# Mutating a minibinder against a TACK group phosphoesterase

The target is a phosphoesterase from the TACK group.

Target sequence: MPTKVLIISDTHCESMAQLPQKIVDEIKNVDVIVHAGDYTHIKLVEELAEIKIFYGVYGNMDTYEIKNRLPDKLIIKLEGFKIGVTHPPEGGPPYNIKKRVKNIINEKTDAIIFGHTHRPEISESENILYLNPGSAKPSIFHPQTFILLNISDNLYPKIVKI

Starting binder sequence: GITYMDKDGNIIASTPFVDDKGTDYELVLPVDPDGEKEYVVAEYERRGGRLVLVEYYLVDVEKVEDEELRKLLEELAEELEKDADVFRKLNQ

Predicted complex (target, then binder):
């Protein structure tokens, strides 16, 4: 049975009320929410976890409260696929990011979901599908984005521009 | 601008710029030893005469929607690529 996943990251807001409406509208259509870090308020974590199956990691801008609640990385299994999730915990300049996140996950996966760069990305390297939803936060340098991932016989990601 | 080599062998070229609202930024071009390039924008906040780093963005310069900002970034990127290339040749 297919699984629909909403992947978001770098939201930098206080609650669901501050999320872009297009993301809020998609919550009703998905089975699972994955948040790849930088929320940055615990209320958002609590709200997302209450309404759907939720997998979250903390990011470099998150408070200690969030860092106590969520792990720095996750390995999740959906429809037989192994999917790593991380946000580079030290932050810093976001170059060489795919190498950094692969080293953090440090095990074989079918995909790695990651944040930090604010740049949406779907790419494949060494049989690993790299998924960055980009940022839901407004910026003059990048669009606001998220990823819808449909999981069935394969992983079918799509970047959605807000 | 400034150009140097970091501890991992990347050539780092950078230059400051300011947007139309007066916000201070730095466009950064790291070029790894294999020649891979990824543009970064560093955002700064001015506090008491000092620039304090606020945030980084990974930027696809050609995809910046604001035409005036895109043209500025394209001009700066061309300059940084020349700076990095000169630095590499001088350090061969």
């Amino acid at each position: 049975m297919p699984t629909k996943v909403l992947i978001i990251s770098d939201t930098h807001c206080e609650s669901m009320a501050q999320l872009p409406q297009k993301i809020v509208d998609e919550i009703k259509n998905v089975d699972v929410i994955v948040h790849a870090g930088d929320y940055t308020h615990i209320k958002l974590v609590e709200e997302l976890a209450e309404i759907k199956i939720f997998y979250g990691v903390y990011g470099n801008m998150d408070t200690y409260e969030i860092k106590n609640r969520l792990p720095d990385k996750l390995i999740i299994k959906l429809e037989g696929f192994k999917i790593g999730v991380t946000h580079p915990p030290e932050g810093g300049p976001p170059y060489n990011i795919k190498k950094r996140v692969k080293n953090i996950i440090n095990e074989k996966t079918d995909a790695i979901i990651f944040g930090h760069t604010h740049r949406p990305e779907i790419s494949e390297s060494e049989n690993i599908l790299y998924l960055n939803p980009g940022s839901a936060k407004p910026s003059i340098f990048h669009p606001q984005t998220f990823i819808l991932l449909n999981i069935s016989d394969n992983l079918y990601p799509k970047i959605v521009k807000i | 601008g400034i150009t140097y080599m970091d501890k991992d062998g990347n050539i780092i070229a950078s230059t400051p710029f300011v947007d139309d609202k007066g916000t201070d930024y730095e466009l950064v071009l790291p070029v790894d030893p294999d020649g891979e390039k990824e543009y970064v924008v560093a955002e700064y906040e001015r506090r008491g005469g000092r620039l304090v780093l606020v945030e980084y963005y990974l930027v696809d310069v050609e995809k910046v929607e604001d035409e005036e900002l895109r043209k500025l970034l394209e001009e700066l990127a061309e300059e940084l690529e020349k700076d990095a290339d000169v630095f590499r040749k001088l350090n061969q």

Every structure and binding outcome described here comes from computational prediction, and none has been measured.

## The binder's strands and helix against the target's loops

How does the E38N/L73W variant fare against the target compared with its parent, the starting design?

Prediction: It fares far worse. In the parent, binder E38 on strand 4 forms a salt bridge with target R119, and binder L73 on helix 1 packs against target F141. The variant cannot be placed reliably on the target, so its contacts are unknown. Asparagine lacks the charge for a salt bridge, and tryptophan may be too large for the leucine's space. Either mutation could be responsible.

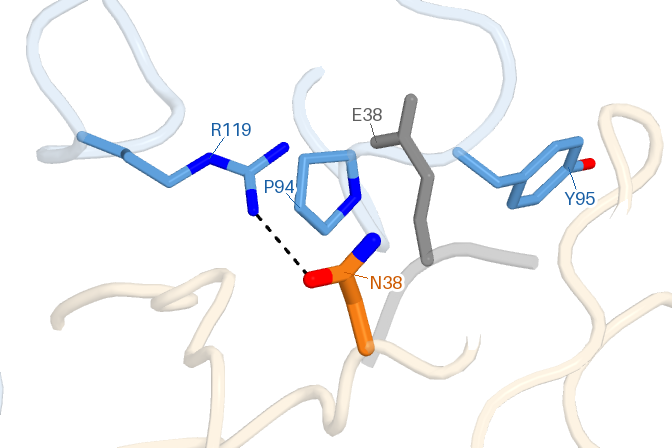
E38N near target P94, Y95 and R119, with the old side chain in gray, the new one in orange and target residues in blue. Each close-up shows one of several predicted models, with close polar atoms joined by dashes; the text follows the consensus of the predictions, so the two can differ.

Determine whether binding rises after Y56V/L69W.

Prediction: No, it falls sharply. Binder Y56, on strand 5, lies against target G92 and P94, while binder L69, on helix 1, meets target I140 and F141. The model finds no dependable arrangement for the new complex. Glycine and proline offer a surface that suits a flat aromatic ring, and valine may be too short to cover it. Tryptophan may also crowd the helix contact, but the two effects cannot be separated.

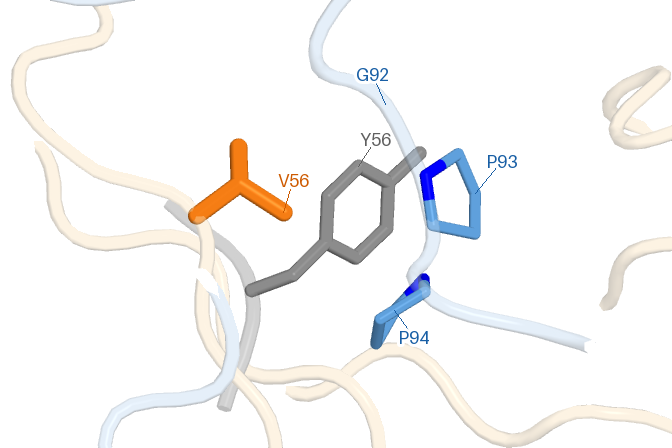
Y56V beside target G92, P93 and P94.

If F17M were the only difference from the parent, would binding remain the same?

Prediction: No, it would decrease. Binder position 17, on strand 2, touches target F141 with either side chain, but the binder shifts on the target. Binder V40 gains contact with target Y95, and binder E43 forms a salt bridge with target K137. Meanwhile, binder Y56 leaves target P94, and binder E55 comes close to another negative charge, target D10. A rigid ring may hold F141 in position better than a flexible methionine does.

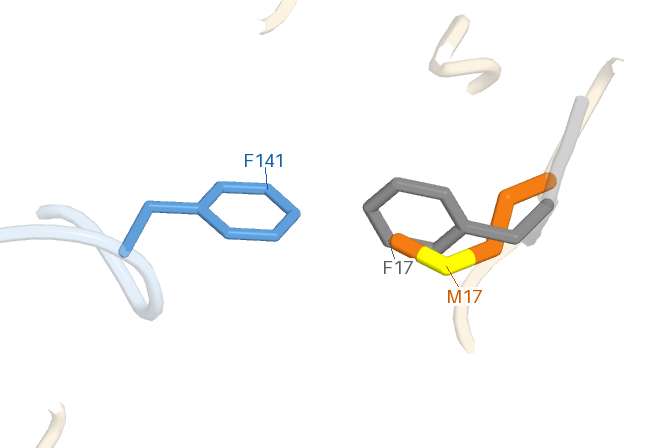
F17M beside target F141, with the old binder laid onto the new pose.

Describe or two the binding consequence of Y56F/L69F.

Prediction: Steep decline. Binder position 56 keeps the ring that rests on target G92 and P94 in the parent, losing only its hydroxyl. Binder position 69 trades leucine for a larger ring beside target I140 and F141. No trustworthy bound structure emerges. Both variants with an aromatic residue at 69 do poorly, which suggests limited room there, although both also alter Y56.

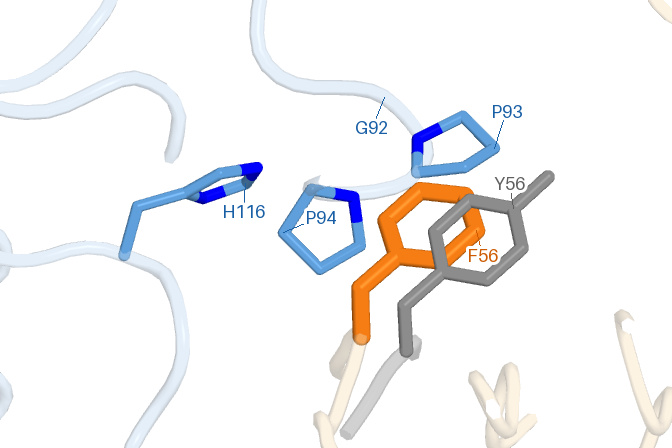
Y56F near target G92, P93, P94 and H116.

Does Y56S/E65W impair binding to the target?

Prediction: Yes, severely. The binder's position on the target becomes uncertain. Serine has little surface to offer target G92 and P94 in place of the binder's tyrosine ring, and tryptophan cannot reproduce the salt bridge from binder loop residue E65 to target K161. Every Y56 replacement so far comes with a second mutation, so the need for tyrosine is plausible but unproven.

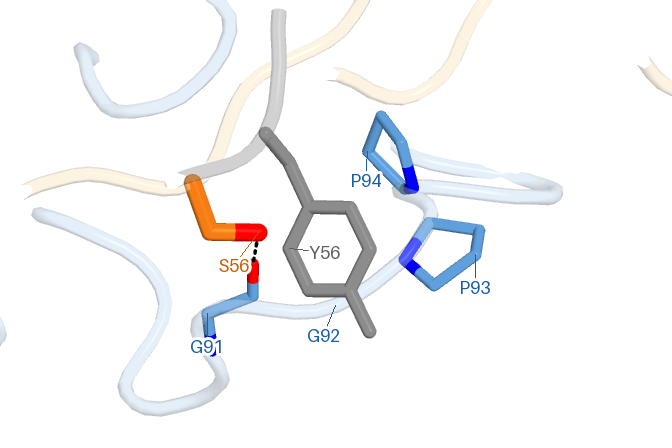
Y56S beside target G91, G92, P93 and P94.

With D32N/V41M in place, would the binder hold on to the target more firmly?

Prediction: No, about as firmly as before. Binder loop position 32 only grazes target N96, whether charged or neutral. On strand 4, binder M41 packs against target F141 as the valine does, so a longer hydrophobic side chain seems acceptable here. Binder E55 approaches the like-charged target D38, and binder Y56 loses contact with target P94. That loss also occurs with F17M, so it is unlikely to explain the F17M decline alone. Neither mutation is kept.

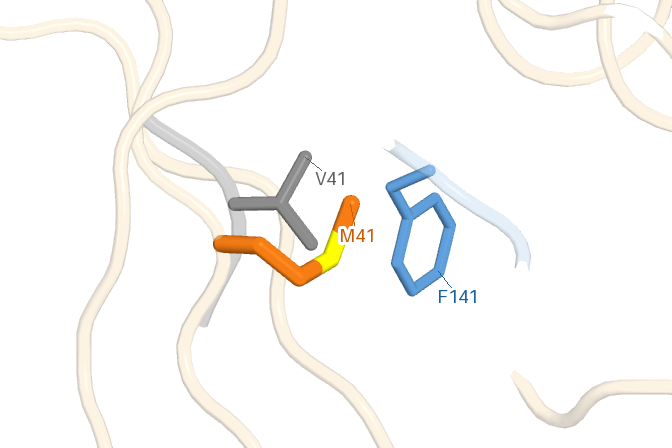
V41M beside target F141.

How does the E26N variant compare with the parent against the target?

Prediction: It fares worse. Binder position 26, on strand 3, makes no lasting contact with the target as either glutamate or asparagine, so the contacts do not explain the result. Asparagine is generally less at home in a β-strand, and an effect on the binder's own sheet is one possibility.

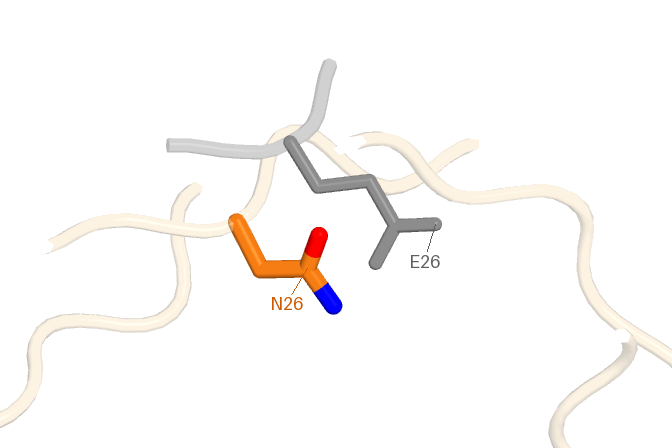
E26N, with no target residue close enough to be drawn.

## Around target I140 and F141

Determine whether L73Y raises binding.

Prediction: No, it lowers binding greatly. In the parent, binder L73 reaches from helix 1 to target F141. With tyrosine there, the model no longer settles on a bound position. The larger ring and its polar hydroxyl probably fit badly among the hydrophobic side chains surrounding F141. This single mutation also suggests that L73W could have been enough to cause the decline of E38N/L73W.

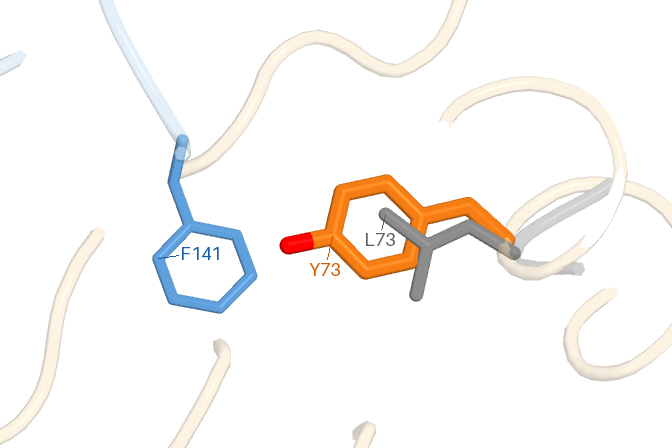
L73Y beside target F141, with the variant laid onto the earlier design's pose.

Would binding stay the same if V59H were the only mutation?

Prediction: No, it would decrease steeply. Binder V59, in the loop just after strand 5, is another hydrophobic neighbor of target F141. The histidine variant yields no reliable complex to inspect. Histidine is larger and more polar than valine, and burying its ring nitrogens without hydrogen-bond partners is costly, so both size and polarity may count against it.

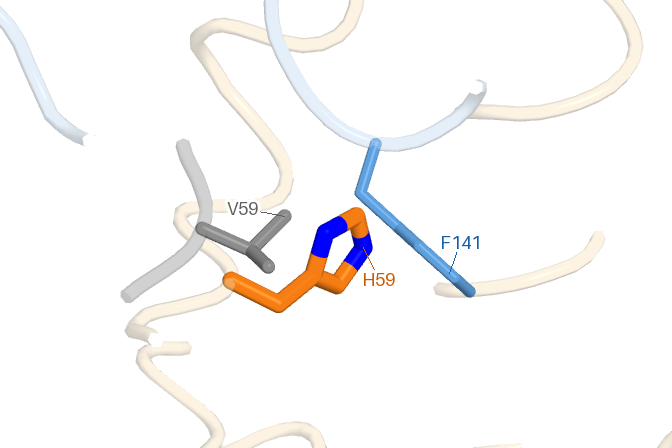
V59H beside target F141.

Sum up briefly what Y25L/E65I does to binding.

Prediction: A large decline. In the parent, binder Y25 on strand 3 presses against target F141, and binder E65 pairs with target K161. How the variant would sit on the target is unresolved. Leucine stays hydrophobic but gives up the aromatic face, and isoleucine removes the charge. Both variants that lose E65 do badly, which fits a useful salt bridge, but neither isolates it.

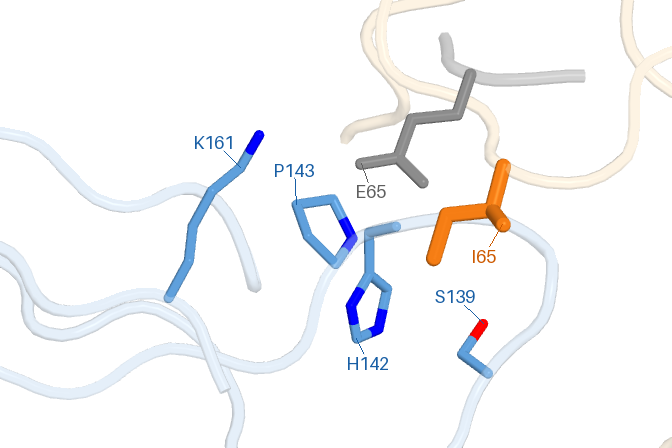
E65I near target S139, H142, P143 and K161.

Does V64R impair the binder's hold on the target?

Prediction: Yes, binding is badly impaired. Binder V64, in a loop, only brushes target I140 and F141, yet the arginine variant has no well-defined place on the target. So light a contact hardly explains the size of the effect. A long, charged side chain may intrude on the hydrophobic cluster, or the valine may help to shape the binder's own loop.

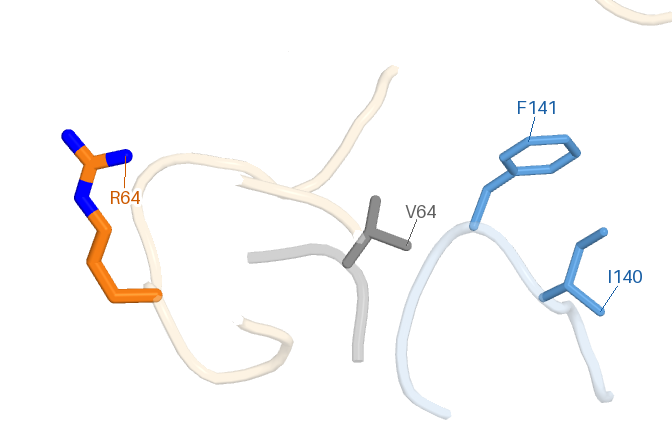
V64R near target I140 and F141, with the variant laid onto the earlier design's pose.

Would a binder carrying Y57R grip the target more firmly?

Prediction: No, far less firmly. Binder Y57, on strand 5, packs against both target H118 and target F141, linking two stretches of the target's surface. With arginine, the model cannot position the binder with any certainty. The mutation removes an aromatic ring and probably brings positive charge into a spot better suited to nonpolar packing. The starting design remains the parent.

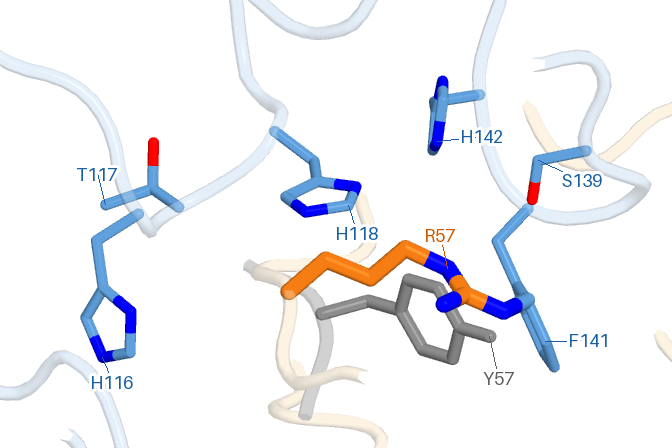
Y57R among target H116, T117, H118, S139, F141 and H142.

## Strand 5 and the binder's loops

How does the L53F variant fare relative to the parent?

Prediction: It fares better. Binder position 53, on strand 5, has no persistent contact with the target before or after the mutation. The new contacts appear elsewhere: binder D19 and Y25 now pack against target I140, and binder V40 against target Y95. The effect therefore seems indirect, perhaps because the larger ring adjusts the binder's own packing and the way its sheet meets the target. L53F is carried forward, and this variant becomes the parent.

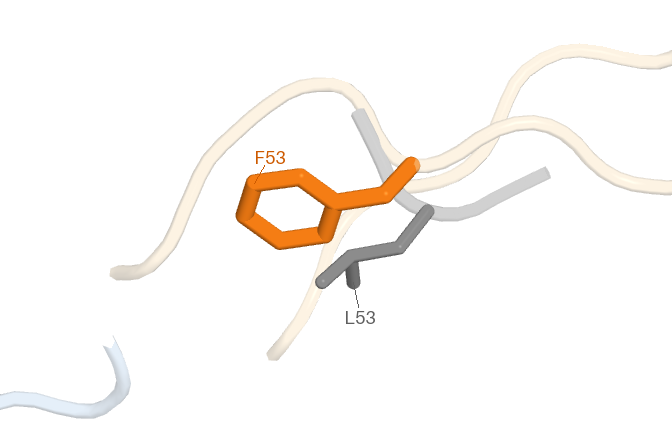
L53F, with no target residue near enough to be shown.

Determine whether binding rises when L58N is added to this parent.

Prediction: No, it falls a long way. Binder L58, on strand 5, packs against target P94, T117 and R119. Its backbone makes hydrogen bonds to the backbone of target T117 and to target H142. Asparagine keeps the T117 backbone bond and the packing on T117 and R119. However, it exchanges packing on P94 for a hydrogen bond to that residue's backbone, and the H142 bond disappears.

The neighbors suffer too: binder V40, E55 and Y57 lose their packing on target Y95, H118 and S139, respectively. A new hydrogen bond apparently cannot repay the loss of a well-fitted hydrophobic side chain, probably because a polar amide must shed water to enter this site.

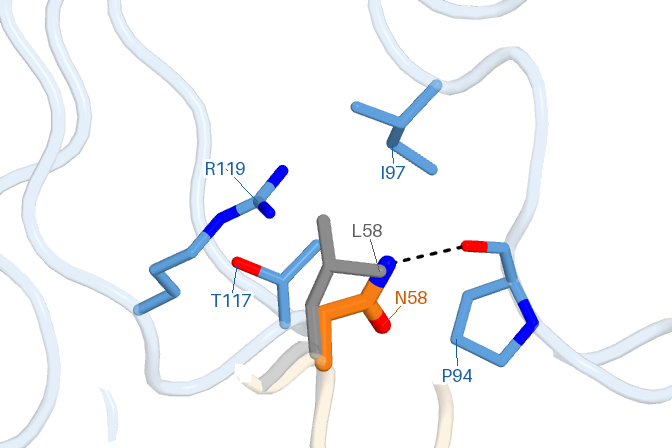
L58N among target P94, I97, T117 and R119.

If K63E were the only departure from the parent, would binding remain the same?

Prediction: Yes, it would remain about the same. Binder loop position 63 does not engage the target steadily with either charge. Elsewhere, binder E38 gives up its salt bridge with target R119, and instead packs on target Y95 and hydrogen-bonds to the backbone of target N96. Binder V40 loses contact with target Y95, and binder L58 with target P94.

These shifts appear to balance. They suggest that the E38 salt bridge is replaceable, and that the L58N decline involves more than lost packing on P94. K63E is not kept.

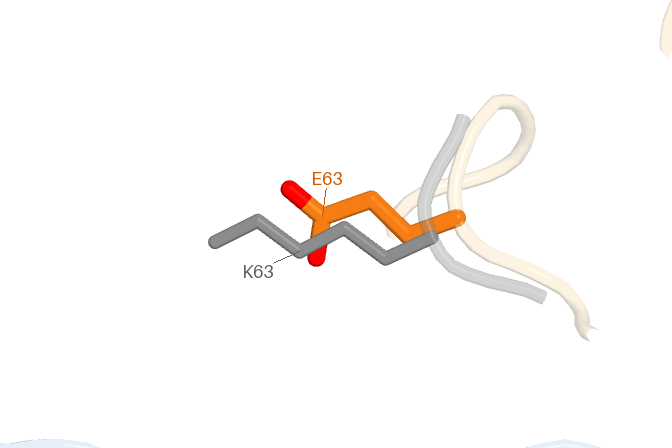
K63E, with no target residue within drawing range.

Describe the binding consequence of D32Q/E55D.

Prediction: Improvement. In its loop, binder Q32 lightly touches target Y95 as well as N96, whereas the aspartate reaches only N96. On strand 5, binder D55 keeps the hydrogen bond to target H118 but no longer packs against it. It also forms a salt bridge with target K137, a pairing that E55 makes in the starting design but not in the parent. The shorter side chain may place its charge better, although it remains near the negative target D38.

Binder E38 again leaves target R119 for Y95 and the N96 backbone. That switch brings no net gain with K63E, so the K137 salt bridge is the more tempting explanation, but neither mutation is tested alone. Both are carried forward.

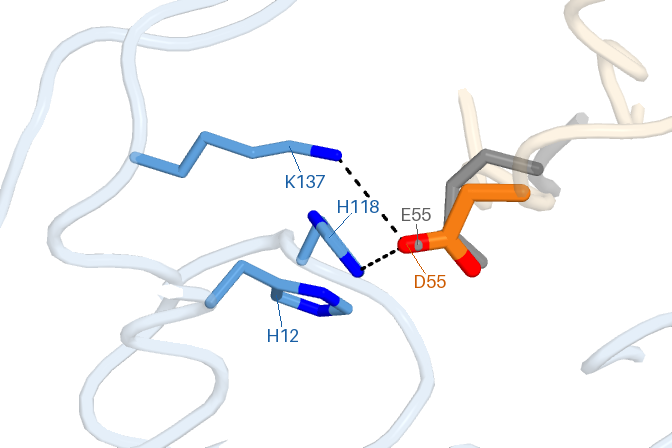
E55D near target H12, H118 and K137.

## The whole interface

The best design is L53F/D32Q/E55D. It is predicted to bind far better than the starting design, and its interface is modelled with confidence.

Final binder sequence: GITYMDKDGNIIASTPFVDDKGTDYELVLPVQPDGEKEYVVAEYERRGGRLVFVDYYLVDVEKVEDEELRKLLEELAEELEKDADVFRKLNQ

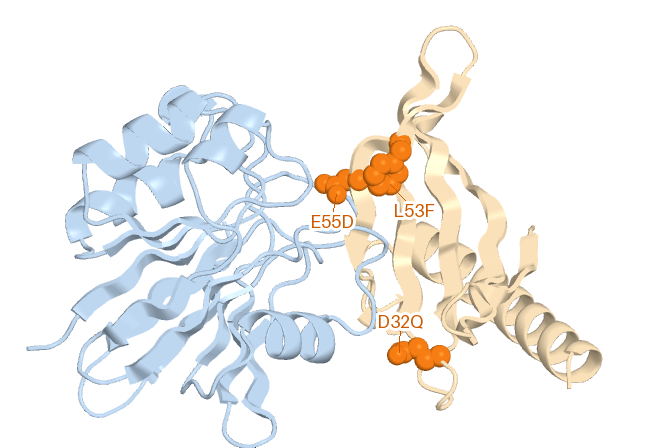
The final complex, with the target in pale blue, the binder in pale orange and the side chains that differ from the start as orange spheres.

The predictions favor a close-fitting hydrophobic pocket around target F141 and the adjoining I140. The binder supplies it with aromatic F17, Y25 and Y57 and aliphatic V41, V59, L69 and L73. Single mutations support keeping the rings at 17 and 57, valine at 59 and nearby 64, and leucine at 73. Methionine appears tolerable at 41.

Along the target's G92–Y95 loop, the predictions favor nonpolar cover from binder P30, V40, Y56 and L58. Leucine at 58 has the clearest support, since it combines side-chain packing with a backbone hydrogen bond to target T117. Around this core, acidic binder residues at 55, 60 and 65 meet target K137, R119 and K161, though their separate contributions are untested. Phenylalanine at binder position 53 is favored even without a steady target contact.

The changes to avoid, on these predictions, are extra bulk on the helix facing F141, polar or charged side chains at binder positions 57, 58, 59 and 64, and asparagine at 26. Replacing binder Y25, Y56 or E65 also looks risky, although that evidence comes only from paired mutations.